# A nanobody interface with a DUF6894 domain-containing protein

A lone tryptophan on a β-strand marked the binding site on the target, a DUF6894 domain-containing protein from Rubellimicrobium rubrum. The site also took in hydrophobic strand residues, one face of a helix and a long loop bearing both charged and nonpolar side chains.

Target sequence: MPRYFFNIEDDRHLSDQVGVVLPDLEAARVTAVATSGAIIKDHAKRFWPDPNWKMRVTDEQGSIVCDLSFTGTVGAS

Starting nanobody sequence: EVQLVESGGGLVQAGESLRLSCAASGSISIGFIVGWYRQPPGKQREGVAAINLFGGTKYAESVKGRFAISKANAKNTVYLQMNSLRPEDTAVYYCKVDTWSADYWGQGTQVTVSS

The two are predicted to dock like this:
């Protein structure tokens, strides 16, 4: 089963140098969505100072499996 | 923000086991990557084991098969089970938590393995 790496592509550029073995590309993409949602939920207060969340999933060859982004805007006042 | 407290170190004889704990203080759960590092006497700090948010693990070759990293998300705690300890495992063991906002280090716990 392939290994996939789940990288955070914000100012920190957190690189997943460990990775996780998953059955296929579909499993990797589902995992990316579920995990991004959980992280955003857990750290809701940190989102609004920089209302962007980006994750890039790669395979062992460095090919992009998916890119996710979650953004927000505040109303003018 | 996040304080890390290691525990479980001590003096043991070769062949015995120890379990280290790293508890995160504060309001956030276990970070993106959590690792254990060690600094043997007179040597540079080296990586021992890491676990990511997805349950993936990585080990230094010298400890593979003897050490096991695990985490308890509900307790905000990471463990390092150290089996078949050898005198060369003697070191100060540190946990490190990489979050998307910052990296945090514990103060270290001493492990001494006598022959």
């Amino acid at each position: 089963m392939p290994r996939y790496f789940f990288n955070i592509e914000d100012d920190r550029h957190l690189s997943d140098q460990v990775g996780v073995v998953l059955p296929d590309l579909e499993a990797a993409r589902v995992t990316a969505v579920a995990t991004s949602g959980a992280i955003i939920k857990d750290h809701a207060k940190r989102f609004w100072p920089d209302p962007n969340w980006k994750m890039r999933v790669t395979d062992e060859q460095g090919s992009i499996v998916c890119d996710l982004s979650f953004t927000g805007t505040v109303g003018a006042s | 923000e996040v304080q890390l407290v290691e525990s479980g170190g001590g003096l043991v004889q070769a062949g015995e086991s120890l379990r280290l704990s790293c508890a995160a203080s504060g309001s956030i759960s276990i970070g993106f990557i959590v690792g254990w590092y060690r600094q043997p006497p007179g040597k540079q700090r080296e990586g021992v084991a890491a676990i990511n948010l997805f349950g993936g693990t990585k080990y230094a070759e010298s400890v593979k098969g003897r050490f096991a990293i695990s985490k308890a998300n509900a307790k905000n705690t990471v463990y390092l089970q150290m089996n078949s300890l050898r005198p060369e495992d003697t070191a100060v063991y540190y946990c490190k938590v990489d979050t998307w906002s910052a990296d945090y280090w514990g103060q270290g716990t001493q492990v001494t393995v006598s022959s």

Residues were numbered sequentially along each chain, without an antibody scheme. Each mutant was made from, and compared with, the best design so far, termed the reference. All structures and binding effects were computed rather than measured, and would need to be confirmed by experiment.

## The CDRs along the target's long loop

In I33->Y + N52->D, the original CDR1 isoleucine had only grazed target S15, D16 and Q17, whereas the CDR2 asparagine had lain against target V18 and hydrogen-bonded to D16 and the G19 backbone. Predicted affinity fell relative to the starting design. No reliable pose emerged. An aspartate would probably repel target D16, although the two mutations were not separated.

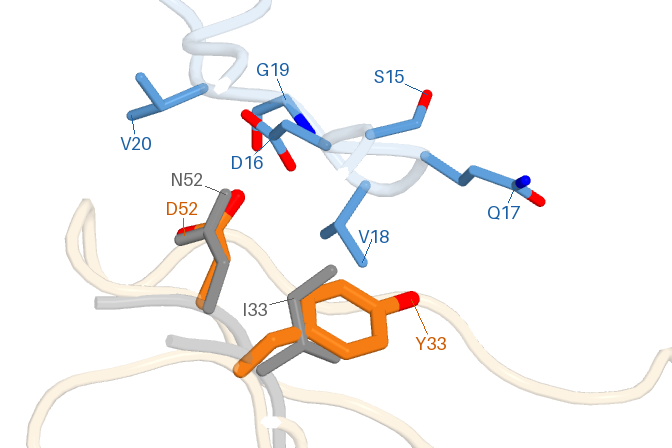
I33->Y + N52->D laid onto the earlier pose near target D16, V18 and G19, with old side chains gray, new ones orange and target residues blue. These views use one predicted model apiece and draw its polar contacts as dashes; only those that persist from model to model count as bonds in the text.

G31->P + W100->K replaced a CDR1 glycine without persistent contacts and a CDR3 tryptophan that had rested on target L14, I39 and H43. The model indicated a stronger interface, and this mutant became the reference. Binder K100 formed a salt bridge with target D10 and a backbone hydrogen bond to R12, and lay along I39, H43 and W53. Binder P31 made no steady contact, but neighboring I30 gained a backbone hydrogen bond to target D42. The charge pair, a stiffer CDR1 or both may have helped.

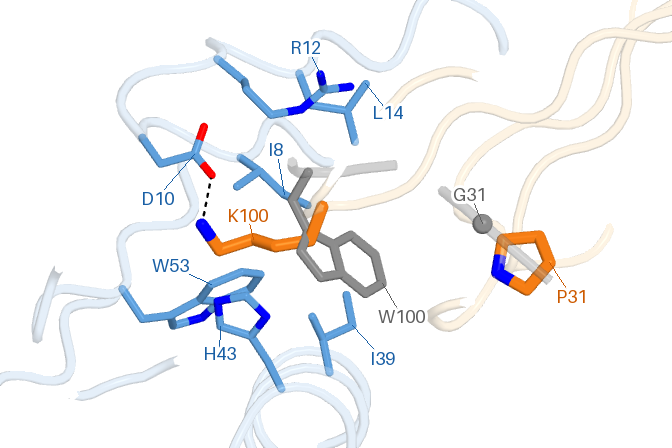
G31->P + W100->K with target D10, R12, I39, H43 and W53.

G56->H altered a CDR2 glycine that had skimmed target V18, G19 and V20. Its computed effect was to reduce binding sharply. The mutant could not be placed with confidence, suggesting that this position had little room or needed glycine's backbone freedom.

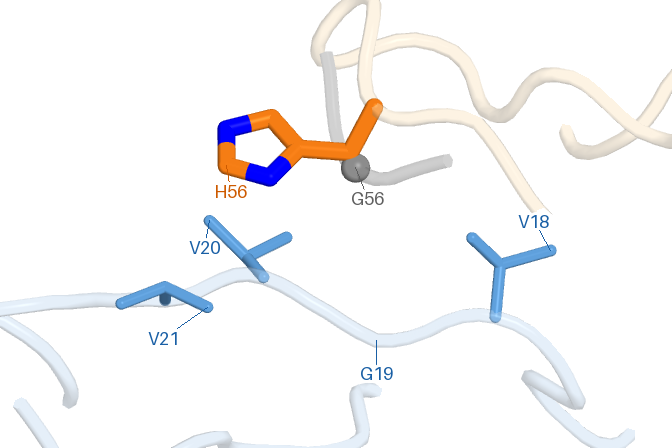
G56->H beside target V18, G19, V20 and V21.

T99->E + D103->Y changed two CDR3 residues that had engaged target R12, the threonine through a backbone hydrogen bond and the aspartate through a salt bridge. The pair made for an essentially unchanged binder in the prediction and was not kept. Binder E99 only brushed target L14, and binder Y103 had no lasting partner. New packing elsewhere, including binder F54 on target M55, may have offset the lost bonds.

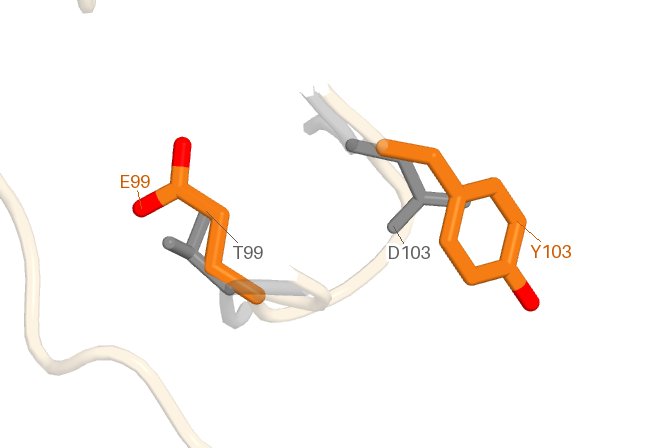
T99->E + D103->Y, with the old binder laid onto the new pose and no target residue near enough to draw.

N52->T removed the binder amide that had bonded to target D16 and the G19 backbone beside V18. Modelled affinity dropped below that of the reference. Threonine still met target V18 but made neither hydrogen bond, probably because its shorter side chain could not span the two partners.

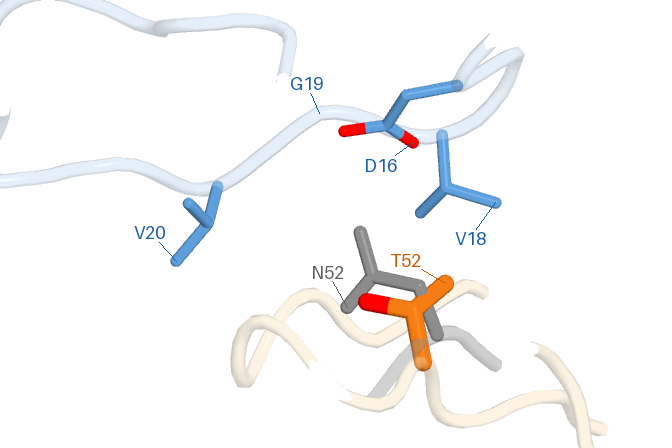
N52->T with target D16, V18, G19 and V20.

## CDR1 and the flank of CDR2

I30->V shortened a CDR1 residue that had packed against target A38 and D42, with a backbone hydrogen bond to the latter. According to the model, the interface weakened. Valine sat against target I39 and H43 instead, and binder F32 lost target I39. Removing a single carbon apparently changed how CDR1 was seated on the helix.

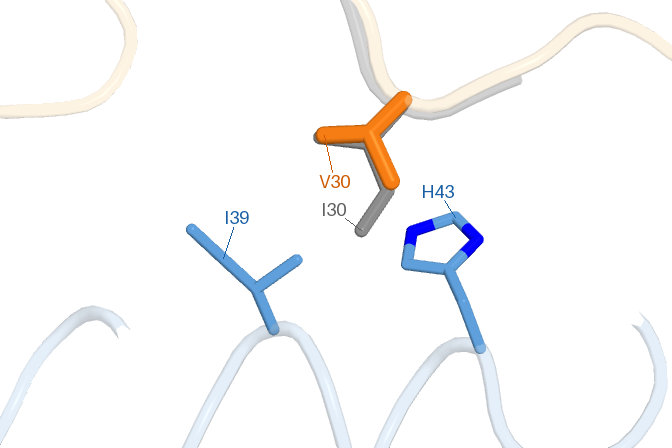
I30->V near target I39 and H43, with the old binder laid onto the new pose.

G56->L put an aliphatic side chain where the binder's glycine had lightly touched target V18, G19 and V20. Predicted binding was greatly reduced, and no dependable pose was found. As leucine fared like histidine, the difficulty seemed to lie in geometry more than in polarity.

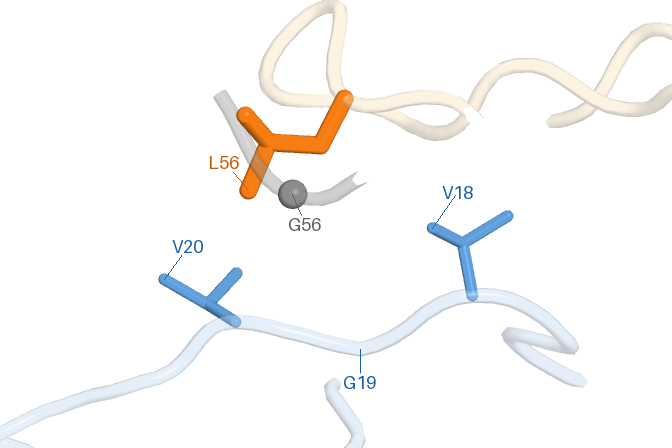
G56->L beside target V18, G19 and V20.

In F32->L + A102->L, the CDR1 phenylalanine had nestled among target F6, I8, L14, D16 and I39, while the CDR3 alanine had scarcely reached target R12. The result was a much worse predicted binder. Binder L32 retained only target I8 and L14, and binder L102 remained marginal, which pointed to the missing ring as the likelier cause.

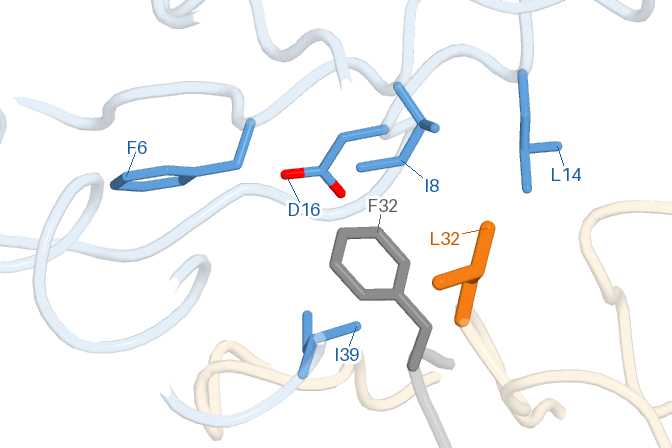
F32->L in the double mutant, with target F6, I8, L14, D16 and I39.

F32->L alone removed the same ring from among those target residues. Computed affinity again fell steeply. Leucine gave up target F6, D16 and I39 as before, so this mutation sufficed for a large loss. Hydrophobicity without the reach and flat face of phenylalanine appeared inadequate here.

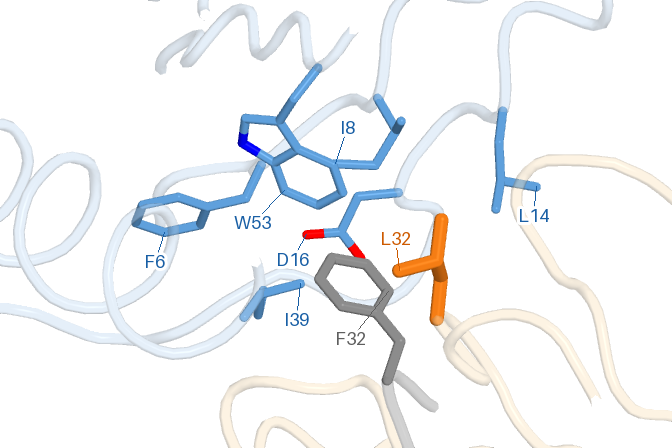
F32->L with target F6, I8, L14, D16, I39 and W53.

I30->W + G56->S replaced the binder isoleucine on target A38 and D42 and the glycine bordering target V18 to V20. The modelled interface became far weaker. Binder W30 lay on target I39, H43 and W53 without the bond to D42, binder S56 made only glancing contact, and binder F32 lost target I39. A displaced CDR1 and the loss of glycine were both plausible causes.

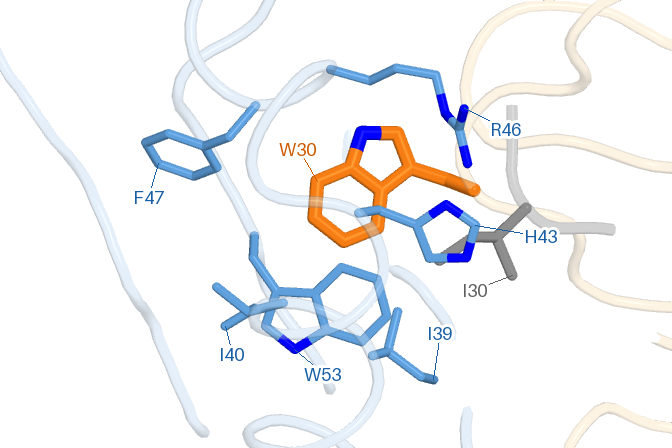
I30->W near target I39, H43 and W53, with the old binder laid onto the new pose.

I33->K + N52->R exchanged a binder isoleucine at the fringe of target S15 to V18 and the asparagine bonded to target D16 and G19. The predicted effect was a severe reduction in binding. No pose was trustworthy enough to assign contacts. Positive charge near target D16 was not enough, perhaps because arginine could not reproduce the amide's compact geometry, though the lysine may also have contributed.

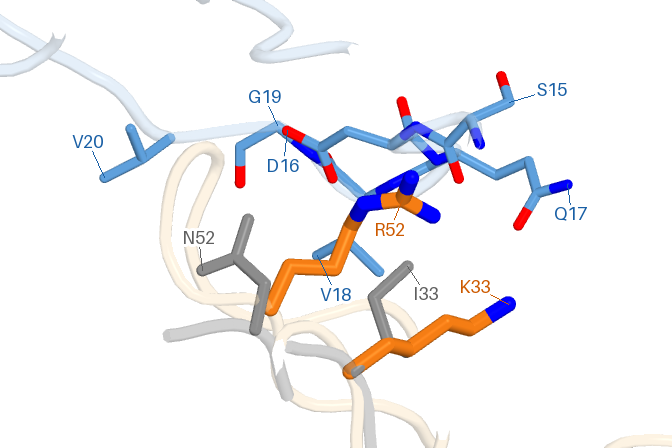
I33->K + N52->R laid onto the earlier pose, with target S15 through V20.

G56->T placed a small, branched, polar residue at the binder's loose contact with target V18, G19 and V20. It made for a far worse binder in the calculation. Threonine nevertheless packed against target V18 and G19 and hydrogen-bonded to the G19 backbone. Elsewhere, binder F32 lost target F6 and binder D98 lost target L14, so the local gains may have cost the wider fit.

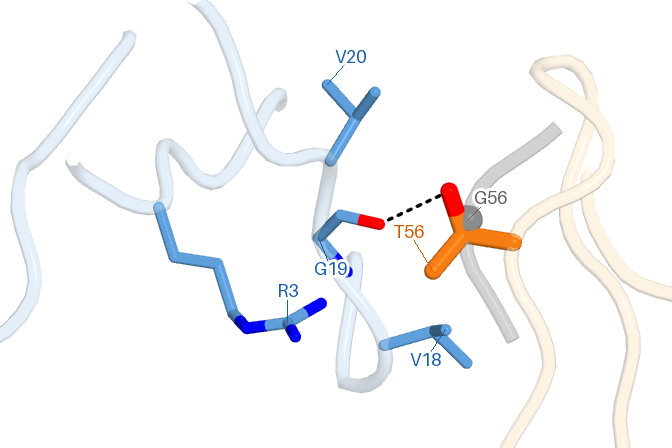
G56->T with target R3, V18, G19 and V20.

G56->F introduced a ring at the same glycine, alongside target V18 to V20. Expected affinity declined, though less than with threonine. The ring reached target V20 and V21, while binder N52 lost its hydrogen bond to target D16. The added packing may have partly repaid a distortion of CDR2.

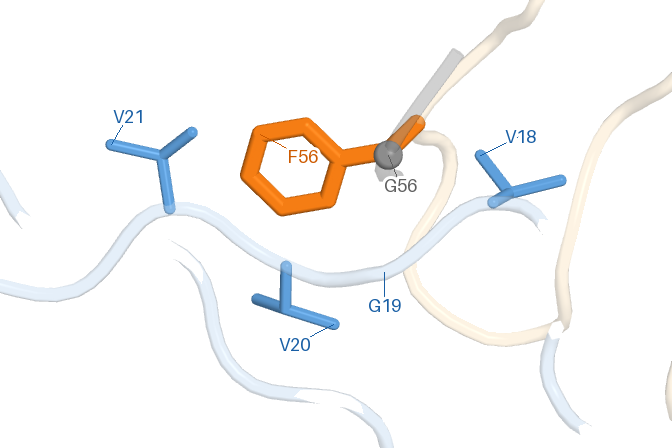
G56->F with target V18, G19, V20 and V21.

## The helix face and adjoining strands

F54->L reduced a CDR2 side chain that had contacted target F6, V20, T31 and T35. The model reported a much stronger interface, and the mutant became the reference. Leucine kept target F6, V20 and T31, while binder I30 gained target I39 and binder K58 hydrogen-bonded to the target Q17 backbone. The smaller residue possibly let the surrounding loops settle more favorably.

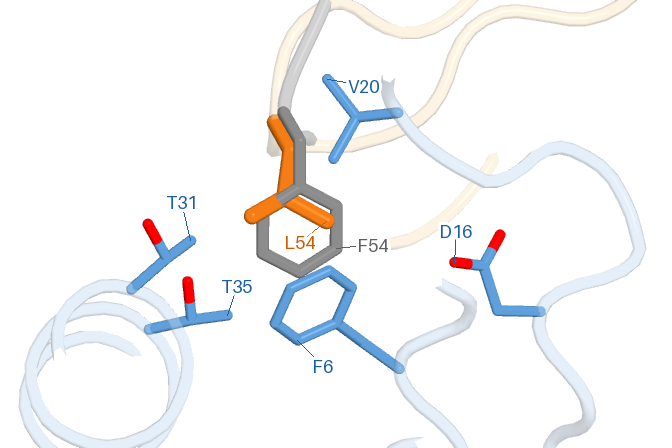
F54->L with target F6, V20, T31 and T35.

S29->H changed a CDR1 serine that, in this reference, had hydrogen-bonded to target R46. The effect was to cut predicted binding heavily. Histidine packed against target D42 and H43 and bonded to both the side chain and backbone of D42, while binder I30 traded target I39 for A38. These contacts did not readily explain so large a loss.

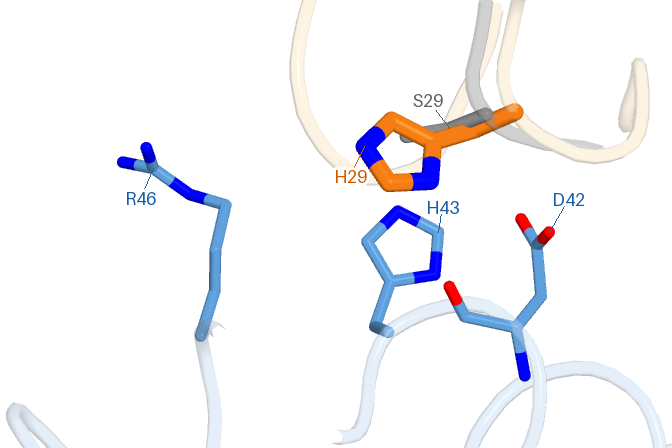
S29->H with target D42, H43 and R46.

G56->S + K100->L replaced the binder glycine next to target V18 to V20 and the lysine that had paired with target D10 and touched I39, H43 and W53. Together they gave a far poorer predicted binder. Serine bonded to the target G19 backbone and met V20. Leucine contacted target I8, I39 and H43 and kept the backbone bond to R12, but the salt bridge was gone, and binder F32 lost target F6 and I39. Either mutation could have been responsible.

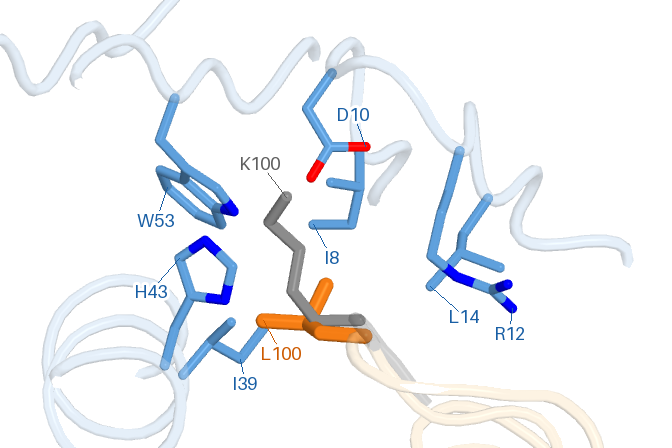
K100->L with target I8, D10, R12, I39 and H43.

L53->W enlarged a CDR2 residue whose only steady partner had been target I39. Predicted affinity rose, and the mutation was carried into the reference. Binder W53 spanned target F6, I8 and I39 and hydrogen-bonded to T35. In CDR1, binder P31 gained target I8, binder F32 left target F6, and the backbone bond of binder I30 moved from target D42 to H43. The indole, a broad ring with a hydrogen-bond donor, seemed suited to a nonpolar patch edged by threonine.

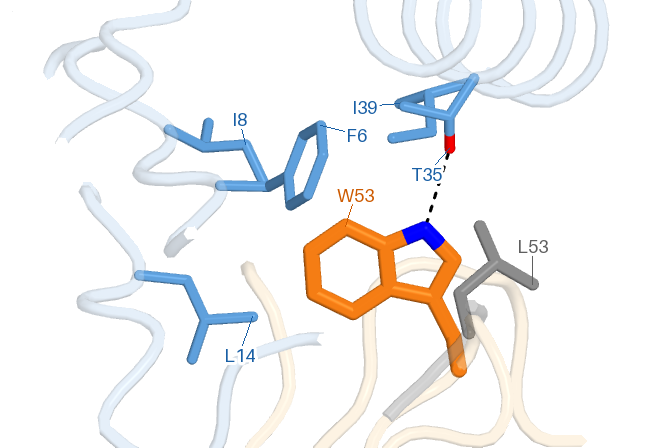
L53->W with target F6, I8, L14, T35 and I39.

G56->I added a branched hydrophobic side chain where the binder had just grazed target V18, G19 and V20. The model indicated a greatly weakened interface and gave no convincing pose. The apparent need for glycine had thus persisted through the nearby CDR2 changes.

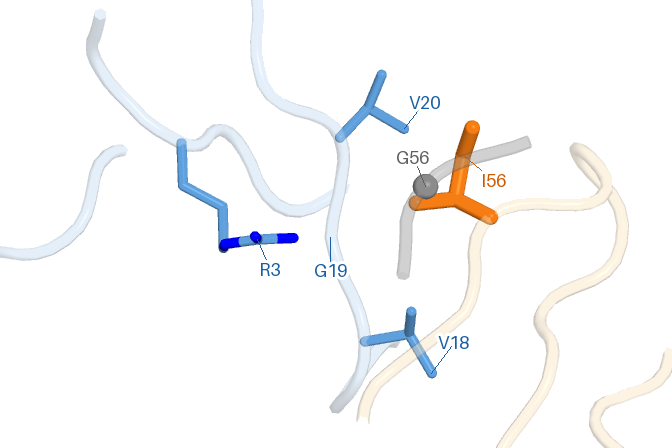
G56->I with target R3, V18, G19 and V20.

In I33->M + K100->W, the binder isoleucine had rested on target L14, and the lysine had paired with target D10 and leaned on target W53. The computed effect was to reduce binding. Methionine met target V18, and tryptophan covered target I8, L14, I39 and H43, but binder I30 lost its hold on the helix. That loss and the missing salt bridge may have outweighed the new packing, although neither mutation was tested alone.

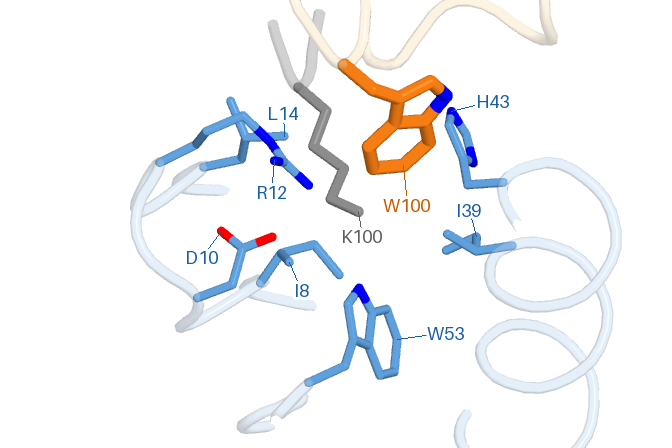
K100->W with target I8, D10, L14, I39 and H43.

## The interface as a whole

The best design carried G31->P + L53->W + F54->L + W100->K. It had a confidently modelled interface and was predicted to bind far better than the starting nanobody.

Final sequence: EVQLVESGGGLVQAGESLRLSCAASGSISIPFIVGWYRQPPGKQREGVAAINWLGGTKYAESVKGRFAISKANAKNTVYLQMNSLRPEDTAVYYCKVDTKSADYWGQGTQVTVSS

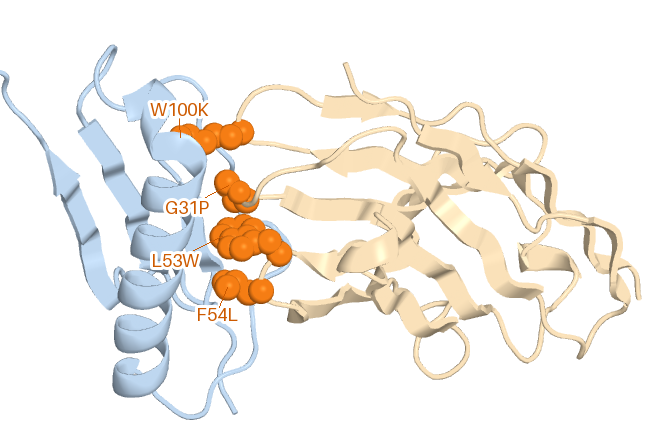
The final complex, with the target pale blue, the binder pale orange and side chains that differ from the start shown as orange spheres.

The predictions favored a CDR2 with tryptophan at 53, covering target F6, I8 and I39 and bonding to T35, and the smaller leucine at 54 against target F6, V20, T31 and T35. Asparagine at binder 52 supplied hydrogen bonds to target D16 and G19. In CDR1, they favored isoleucine at 30 on the helix, serine over histidine at 29 and phenylalanine over leucine at 32, although the last two positions lacked steady contacts in the final model. Proline at binder 31, which ended up against target I8, L14 and I39, was favored jointly with lysine at binder 100, which paired with target D10.

The predictions most consistently disfavored replacing binder G56, even when the new side chain added contacts. Mutants that gave up the amide at binder 52 or the charge at binder 100, or that resized binder I30, also fared worse. Extra local contacts were a poor guide to predicted binding when they came with the loss of existing hydrogen bonds or packing.